The target was a DUF2835 domain-containing protein from Gammaproteobacteria, possibly a single domain of it, with the sequence: MKEFYFTLSMSYSQCLAYYKGRISAVQVIDDAGRKIRFPANKLLPYMSQIGIRGRFRLLLDANNKFIRLDRVH

The starting binder was an antibody Fv with the sequences: VH: EVQLVQSGAEVKKPGSSVKVSCKASGYTFNKGLISWVRQAPGQGLEWMGEILLPLGETYYAQKFQGRVTITADESTSTAYMELSSLRSEDTAVYYCARWASGDADSDYWGQGTLVTVSS VL: NFMLTQPHSVSESPGKTVTISCTRSSGDIFINYVQWYQQRPGSAPTTVIYRYNKRQSGVPDRFSGSIDSSSNSASLTISGLKTEDEADYYCQSADTDNDPIVFGGGTKLTVL

In silico complex, binder last:
């Protein structure tokens, strides 16, 4: 099991791109500078009309398969 | 089931405008994207723009910015595309399409509307 | 902006398998979904594949879609080719940070 922490700040306008359903994956840079990717639909629960601003923990298995995304802040 | 039915063919003079309609049935019209795509004779598909419902946010390809207007009327489940200042190179078949969004998993295309611009 | 590059034409015999490529010029193929459309002469396009590899309702299972991150491309594969598969095929994707939709130039499939 692998753990990744990152901060995400998205405006409402940026969230609209995700609501269109054309984005398959999200790519972020974690606290260690690592480029990580996870399914975009996993962000949808955290999106609102004020956008996203928060800190997240991503859990992947040993084969880099998505396990869970948690808002920690 | 889901159907998109477009208005009939039109013949227009250069400098005029055209407004094509796209009536939807078989799904909840007030959610999702309605896009407009054209195809000139012997050429490929070209995206013109779209409207995201229910917000009414519109997005236009840079090439058509200022000449295209996309609207929707929820009471009649109809989307519209208006292209102004027509030129001969605007002769094409114009399609509406409903593309997959958050609450829909598949795409649907209208039958197409031929617009001929002749001087 | 980005481009989607398809071969201009492909041909193959009935019963065989053909693969049509769609290469993305910039941005990663796995970020934005790829769709595939079929257009027979004189007809409107119809969707065959959406979201990389999902078949539209009514499309035979001999149509499949895939992506390859190393070549930054998507592929449409048609097995058991039939003469009715003769058509133009277009791939389509979007930009990550903008909303412009881009179509590939199209591929004419001939079934000899």
């Amino acid at each position: 099991m692998k753990e990744f922490y990152f901060t995400l700040s998205m405006s409402y306008s940026q969230c609209l791109a995700y609501y269109k359903g054309r984005i398959s994956a999200v790519q972020v840079i974690d606290d260690a500078g690592r480029k990580i990717r996870f399914p975009a639909n996993k962000l949808l629960p955290y999106m609102s009309q004020i956008g996203i601003r928060g800190r997240f923990r991503l859990l992947l298995d040993a084969n880099n398969k998505f396990i869970r995304l948690d808002r920690v802040h | 089931e889901v159907q998109l039915v477009q208005s009939g063919a039109e013949v227009k003079k250069p400098g005029s405008s055209v407004k094509v309609s796209c009536k939807a049935s078989g799904y909840t019209f007030n959610k999702g994207l309605i896009s407009w795509v054209r195809q000139a004779p012997g050429q490929g598909l070209e995206w013109m723009g779209e409207i995201l419902l229910p917000l009414g946010e519109t997005y236009y390809a840079q090439k058509f910015q200022g000449r295209v207007t996309i609207t929707a009327d929820e009471s009649t489940s109809t989307a519209y595309m208006e292209l102004s200042s027509l030129r001969s190179e605007d002769t094409a078949v114009y399609y509406c399409a409903r593309w997959a969004s958050g609450d829909a998993d598949s795409d649907y295309w209208g039958q197409g509307t031929l617009v001929t611009v002749s001087s | 902006n980005f481009m989607l590059t398809q071969p201009h034409s492909v041909s193959e015999s009935p019963g065989k398998t053909v693969t049509i490529s769609c290469t993305r010029s910039s941005g990663d193929i796995f970020i934005n979904y790829v769709q595939w459309y079929q257009q027979r002469p004189g007809s409107a396009p119809t969707t065959v594949i959406y979201r990389y590899n999902k078949r539209q309702s009514g499309v035979p299972d001999r149509f499949s879609g895939s992506i390859d991150s190393s070549s930054n491309s998507a592929s449409l594969t048609i097995s058991g080719l039939k003469t009715e598969d003769e058509a133009d095929y277009y791939c389509q994707s979007a930009d990550t940070d903008n909303d412009p939709i881009v179509f590939g130039g199209g591929t004419k499939l001939t079934v000899l």

Residues are numbered sequentially along each chain rather than by an antibody convention. All structures and changes in binding were computed, not measured.

The site centered on a target loop, Gly21 to Ser24, between a helix ending at Lys20 and a strand beginning at Ala25. In the starting model, heavy-chain Glu50 formed salt bridges with target Lys20 and Arg22, while light-chain Asp99 also paired with Lys20. Light-chain Ile31 and Tyr33 made backbone hydrogen bonds along the loop and adjoining strand, and light-chain Asp28 and Phe30 met target Arg37. This design was the first reference, the best design so far, from which each variant was made and against which it was judged.

## Variant 1

Heavy-chain A100V with light-chain Y33W/A94E was strongly disfavored by the calculation. Light-chain Tyr33 had lain along target Arg22 to Ser24, light-chain Ala94 against Arg22, and heavy-chain Ala100 at the edge of Lys20. Every substitution added bulk, so crowding was plausible, but the variant could not be placed reliably on the target.

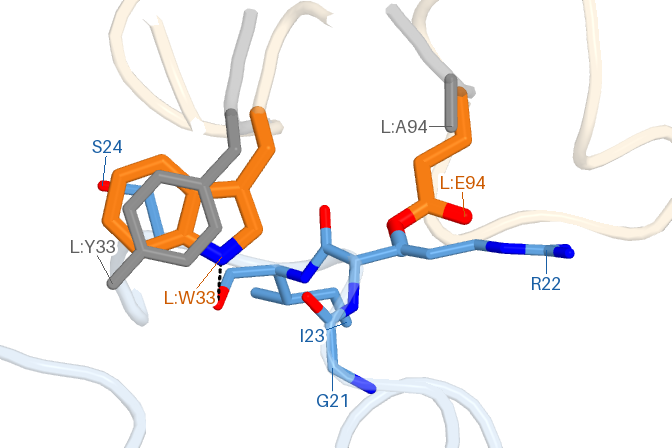
Light-chain Y33W/A94E beside target Gly21 to Ser24, with old side chains gray, new ones orange and target residues blue. Only one of the repeated predictions is pictured each time, with dashes for its possible hydrogen bonds; the discussion ignores those that don't recur across predictions.

## Variant 2

With heavy-chain E50R and light-chain N32S/R51Q, the modelled interface deteriorated sharply, leaving no dependable pose. The light-chain residues had only grazed the target loop, whereas heavy-chain Glu50 had paired with target Lys20 and Arg22. A positive charge facing those basic side chains was the likeliest cause, although it was not tested alone.

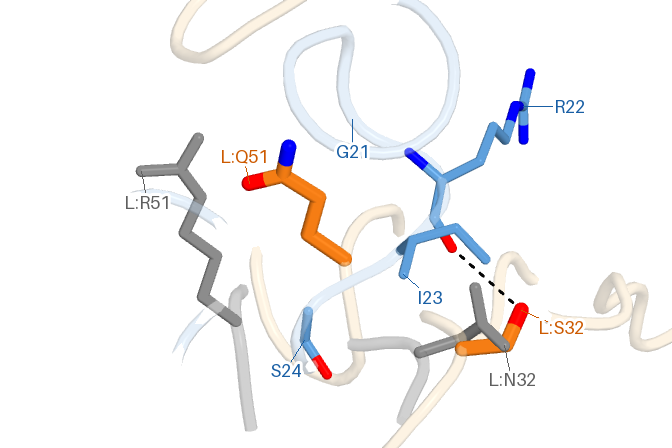
Light-chain N32S/R51Q near target Gly21 to Ser24.

## Variant 3

Heavy-chain L33I/D103G with light-chain D99N was computed to be favorable. Light-chain Asn99 gave up the aspartate's salt bridge to target Lys20, but packed against Ala17 and Lys20 and gained a backbone hydrogen bond to Arg22. A neutral amide, which can both donate and accept hydrogen bonds, may have suited the end of the helix.

Heavy-chain Ile33 still rested on target Lys20, heavy-chain position 103 remained without steady contact, and light-chain Asp28 lost its salt bridge to target Arg37. The gain could not be assigned to one substitution, and all three passed into the new reference.

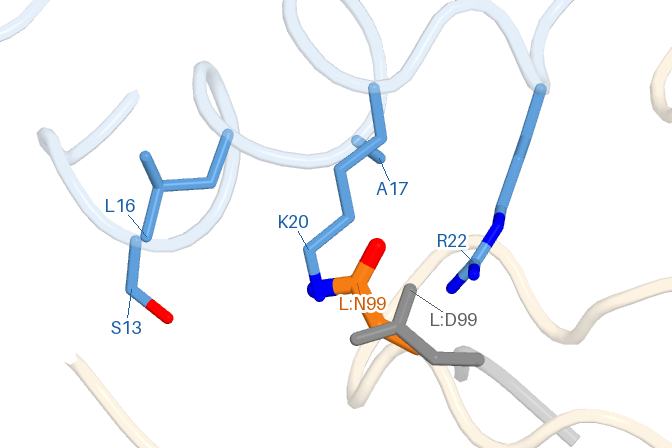
Light-chain D99N with target Ala17, Lys20 and Arg22.

## Variant 4

The predicted effect of heavy-chain E50Y/L55T with light-chain R51V was strongly negative. Heavy-chain Leu55 and light-chain Arg51 had only brushed target Tyr12 and Gly21, respectively. No reliable complex emerged, but tyrosine could not supply the charge that heavy-chain Glu50 had offered target Lys20 and Arg22, which probably mattered more.

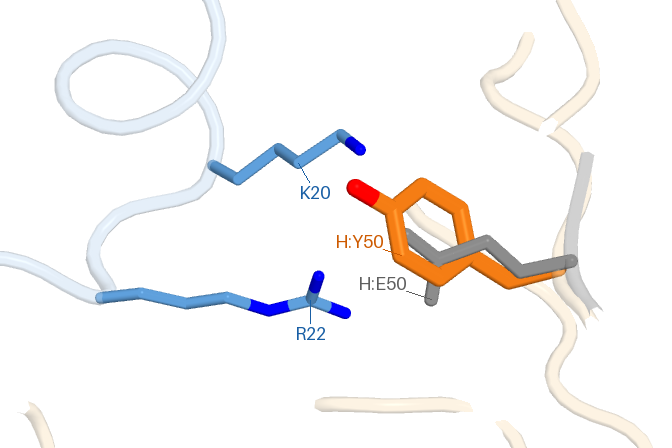
Heavy-chain E50Y laid onto the reference pose beside target Lys20 and Arg22.

## Variant 5

Heavy-chain I33W/S101E was computed to be highly unfavorable. Ile33 had packed against target Lys20, and Ser101 had lightly touched target Tyr19 and Lys20. The large indole may not have fitted beside the lysine, though without a trustworthy pose the glutamate could not be excluded as a cause.

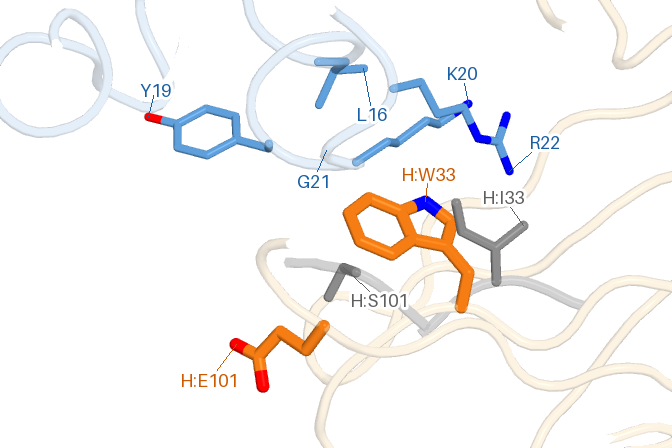
Heavy-chain I33W/S101E near target Leu16 and Tyr19 to Arg22.

## Variant 6

The calculation strongly disfavored heavy-chain L52Q with light-chain N32H/N99E, and the binding geometry became uncertain. The first two positions had made only marginal contact, but light-chain Asn99 had engaged target Ala17, Lys20 and Arg22. Because aspartate had been accommodated there at the start, any harm from glutamate probably involved its extra length rather than charge alone.

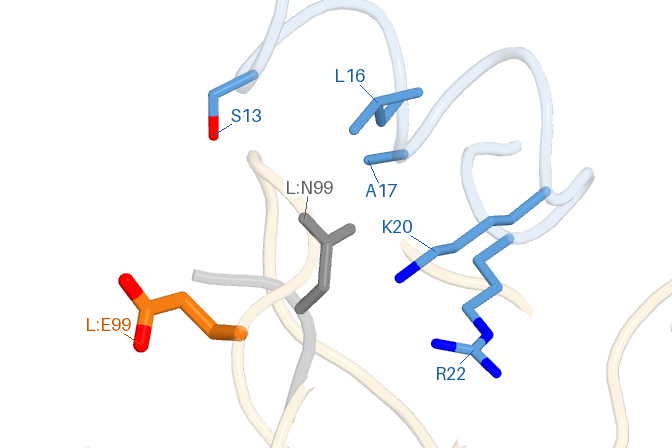
Light-chain N99E laid onto the reference pose near target Ala17, Lys20 and Arg22.

## Variant 7

Heavy-chain E50Q with light-chain F30E made the modelled interface deteriorate greatly. Glutamine kept the shape of heavy-chain Glu50 without its charge toward target Lys20 and Arg22, while the light-chain substitution removed the ring lying against target Arg37. Either loss could explain why no convincing complex was obtained.

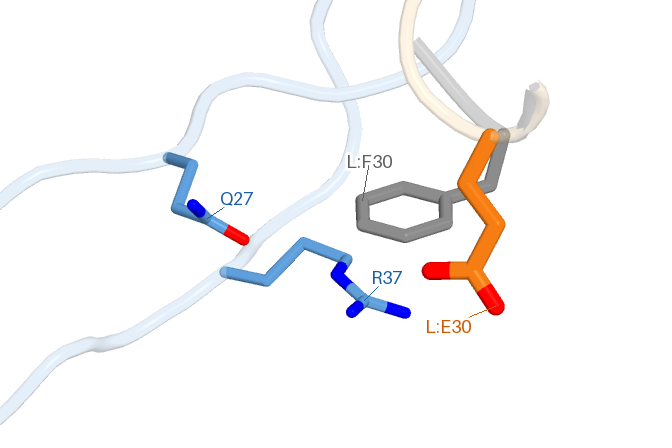
Light-chain F30E superimposed on the reference pose with target Gln27 and Arg37.

## Variant 8

For heavy-chain S101W with light-chain N32D/A94V, the predicted effect was severely negative. Light-chain Ala94 had sat against target Arg22, where a branched valine may have lacked room. The other substitutions brought bulk near target Tyr19 and charge near the loop. The new pose was too uncertain to separate these effects.

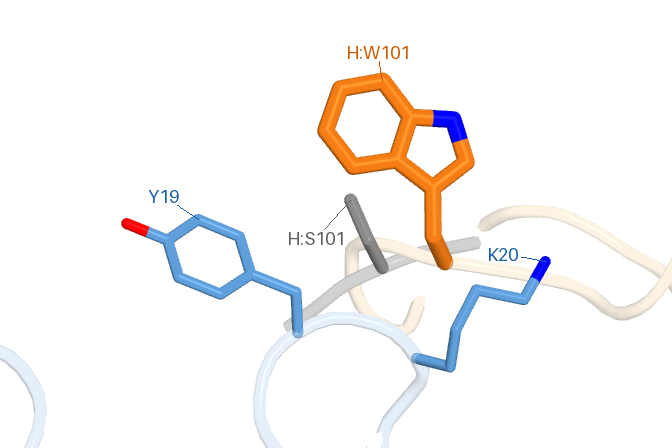
Heavy-chain S101W beside target Tyr19 and Lys20.

## Variant 9

Heavy-chain E50D/E57R with light-chain F30T was heavily disfavored by the calculation and could not be positioned with confidence. Aspartate retained the charge of heavy-chain Glu50 but may have been too short to bridge target Lys20 and Arg22. However, the variant also lost the aromatic ring against target Arg37 and reversed a charge near target Tyr12 and Leu16.

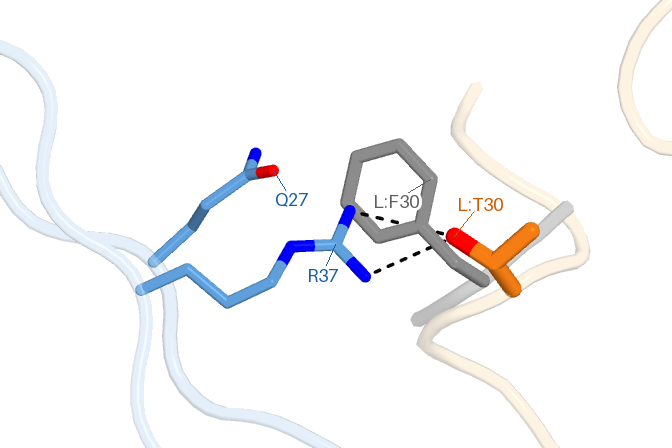
Light-chain F30T with target Gln27 and Arg37.

## Variant 10

Light-chain Y33H/Y52K was computed to be about neutral. His33 kept the backbone hydrogen bond to target Arg22, but its smaller ring packed only against Ser24. Light-chain Lys52 hydrogen-bonded to that serine in place of the tyrosine's packing. Elsewhere, light-chain Asp28 regained its salt bridge to target Arg37, and light-chain Ile31 exchanged packing for a backbone hydrogen bond at target Ala25. Polar gains apparently balanced lost packing, and the reference remained variant 3.

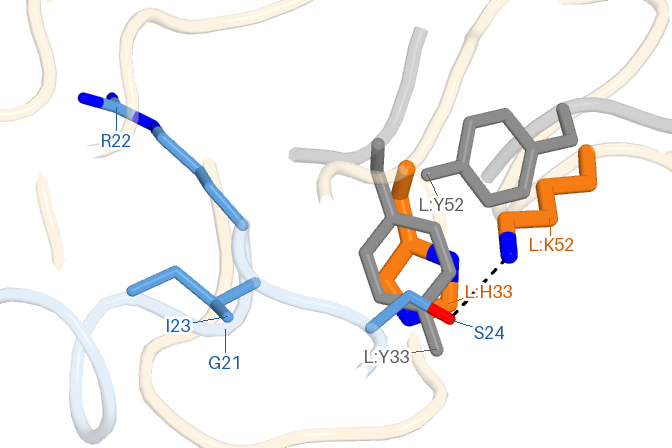
Light-chain Y33H/Y52K along target Gly21 to Ser24.

## Variant 11

Combining heavy-chain S35E with light-chain N99Y/I101W had a large negative predicted effect. All three original residues had bordered target Arg22, with light-chain Ile101 packed against it. Although an acid could in principle pair with arginine, three larger side chains may have overfilled the space. No dependable structure was available to confirm this.

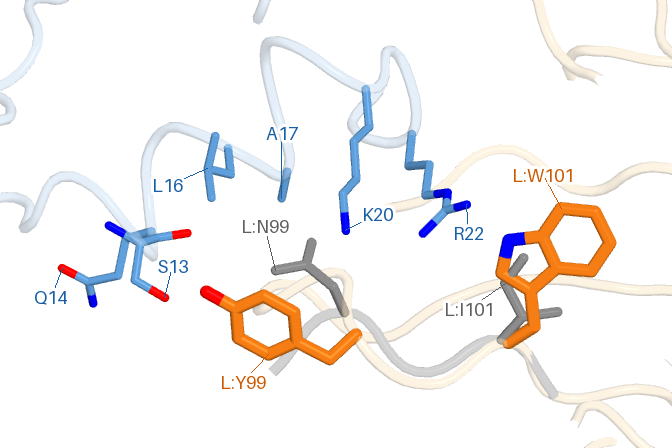
Light-chain N99Y/I101W laid onto the reference pose near target Ala17, Lys20 and Arg22.

## Variant 12

Heavy-chain S101Q with light-chain Y52L was computed to be unfavorable. Heavy-chain Gln101 only skimmed target Lys20 and Gly21, and light-chain Leu52 lost the tyrosine's contact with target Ser24. Light-chain Phe30 and Ile31 gained backbone hydrogen bonds to Ser24, and light-chain Tyr33 gained packing against Gly21, but these did not compensate. Unlike lysine in variant 10, leucine offered no polar replacement for the lost contact, which may have contributed.

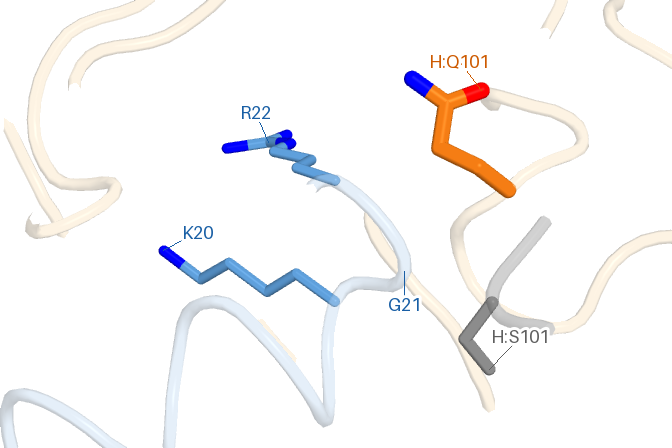
Heavy-chain S101Q near target Lys20 to Arg22, with the reference binder laid onto the new pose.

## Variant 13

With light-chain F30W/R51L, the modelled interface deteriorated drastically and no clear pose remained. Phe30 had rested against target Arg37, and Arg51 had just reached target Gly21. Keeping an aromatic ring did not preserve the interface, perhaps because tryptophan was too large or because leucine removed a polar group beside the loop backbone.

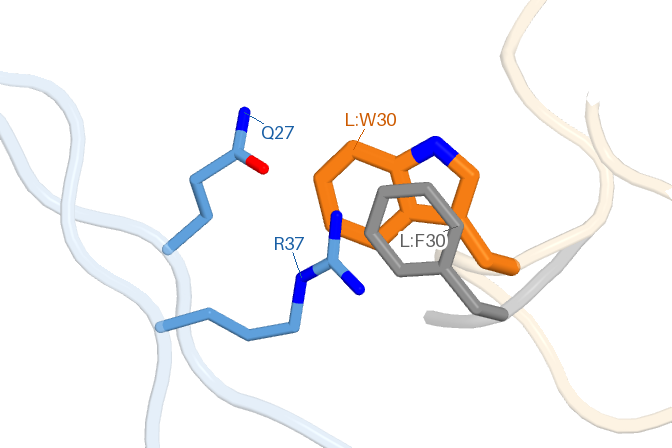
Light-chain F30W superimposed on the reference pose with target Gln27 and Arg37.

## Variant 14

Heavy-chain L52I/E57D with light-chain R51E was strongly disfavored by the calculation. The heavy-chain residues had made only glancing contact around target Tyr12, Leu16 and Lys20, as had light-chain Arg51 with Gly21, and the variant had no reliable pose. These contacts did not explain the result. Every variant replacing light-chain Arg51 had fared very poorly, although always alongside other substitutions.

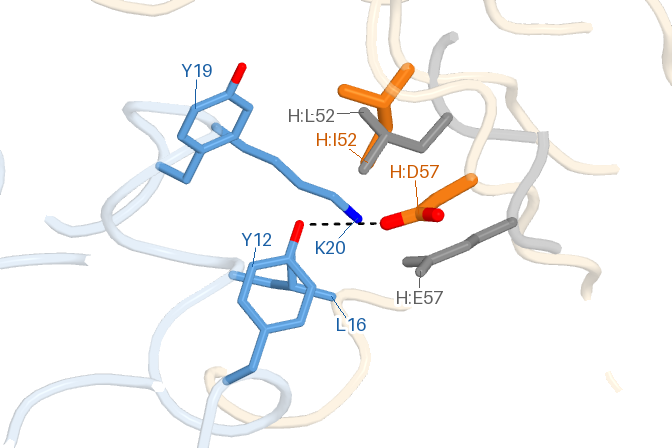
Heavy-chain L52I/E57D with target Tyr12, Leu16, Tyr19 and Lys20.

## Variant 15

For heavy-chain W99E/G102T with light-chain A94S, the predicted effect was positive. Heavy-chain Trp99 had scarcely touched target Arg22, whereas Glu99 formed a salt bridge with it. Light-chain Ser94, still small, kept the packing against that arginine, and heavy-chain Thr102, like the glycine before it, made no steady contact. Light-chain Asp97 also gained a hydrogen bond to target Gln14. The added charge pair was the most plausible source of the gain, though it was not isolated. This variant became the reference.

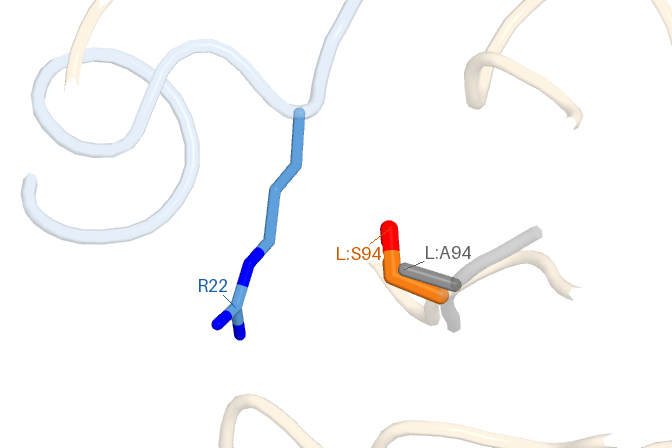
Light-chain A94S beside target Arg22.

## Variant 16

With heavy-chain S101I/T102G, the modelled interface improved. Ser101 had made a backbone hydrogen bond with target Gly21, and Ile101 instead packed against target Tyr19. The restored heavy-chain Gly102 formed a backbone hydrogen bond with target Lys20, where threonine had made no lasting contact.

Isoleucine offered the ring a compact nonpolar surface, unlike the glutamate, tryptophan and glutamine tried earlier, and glycine's flexibility may have let the backbone approach. Their contributions could not be separated, and both were carried into the new reference.

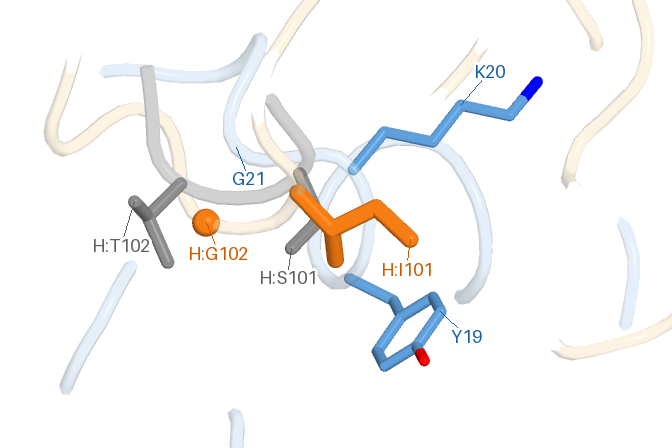
Heavy-chain S101I/T102G with target Tyr19, Lys20 and Gly21.

## Variant 17

Heavy-chain E57W/Y59E with light-chain Y33W was disfavored by the calculation. Heavy-chain Trp57 packed against target Tyr12 and Leu16 but lost the glutamate's hydrogen bond to Tyr12. Heavy-chain Glu59 traded the tyrosine's packing against Leu16 for a salt bridge to target Lys20. Light-chain Trp33 kept the existing loop contacts and added a hydrogen bond to the backbone of target Ile23.

The contacts alone did not account for the decline, although another acid may have added little at a lysine already paired with heavy-chain Glu50. The reference was retained.

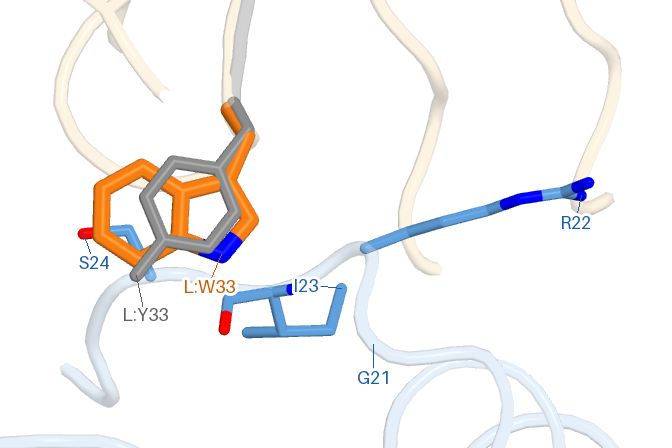
Light-chain Y33W along target Gly21 to Ser24.

## The resulting design

The best design was variant 16, which the calculation strongly favored over the start. It carried heavy-chain L33I/W99E/S101I/D103G and light-chain A94S/D99N.

Its sequences were: VH: EVQLVQSGAEVKKPGSSVKVSCKASGYTFNKGIISWVRQAPGQGLEWMGEILLPLGETYYAQKFQGRVTITADESTSTAYMELSSLRSEDTAVYYCAREAIGGADSDYWGQGTLVTVSS VL: NFMLTQPHSVSESPGKTVTISCTRSSGDIFINYVQWYQQRPGSAPTTVIYRYNKRQSGVPDRFSGSIDSSSNSASLTISGLKTEDEADYYCQSSDTDNNPIVFGGGTKLTVL

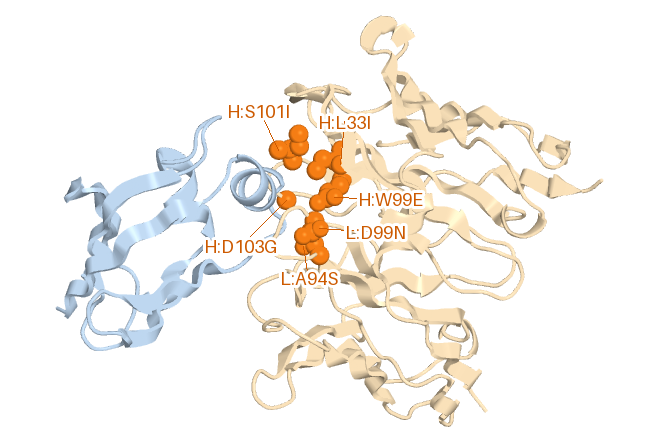
The whole final complex, with the target pale blue, the binder pale orange and side chains that differ from the start as orange spheres.

## What the target wanted

The predictions favored acids and close packing around target Lys20 and Arg22. Glutamate at heavy-chain position 50 paired with both, and glutamate at heavy-chain position 99 added a partner for Arg22. Around them sat isoleucines at heavy-chain position 33 and light-chain position 101, a small residue at light-chain position 94, and a short polar one at light-chain position 99.

Along the target helix, the favored design placed heavy-chain Leu52 and Ile101 against Tyr19, heavy-chain Tyr59 against Leu16, and flexible heavy-chain Gly102 beside the Lys20 backbone. Heavy-chain Glu57 and light-chain Asp97 hydrogen-bonded to target Tyr12 and Gln14, respectively. The target loop was held by backbone hydrogen bonds from light-chain Ile31 and Tyr33, with light-chain Arg51 bonding to Gly21 and an aromatic or hydrogen-bonding residue at light-chain position 52 meeting Ser24. The ring of light-chain Phe30 covered target Gln27 and Arg37.

The predictions disfavored variants that replaced heavy-chain Glu50, light-chain Phe30 or light-chain Arg51, or that added bulk at heavy-chain position 33 or light-chain positions 94, 99 and 101. Because substitutions always came in combination, each of these preferences remained an inference.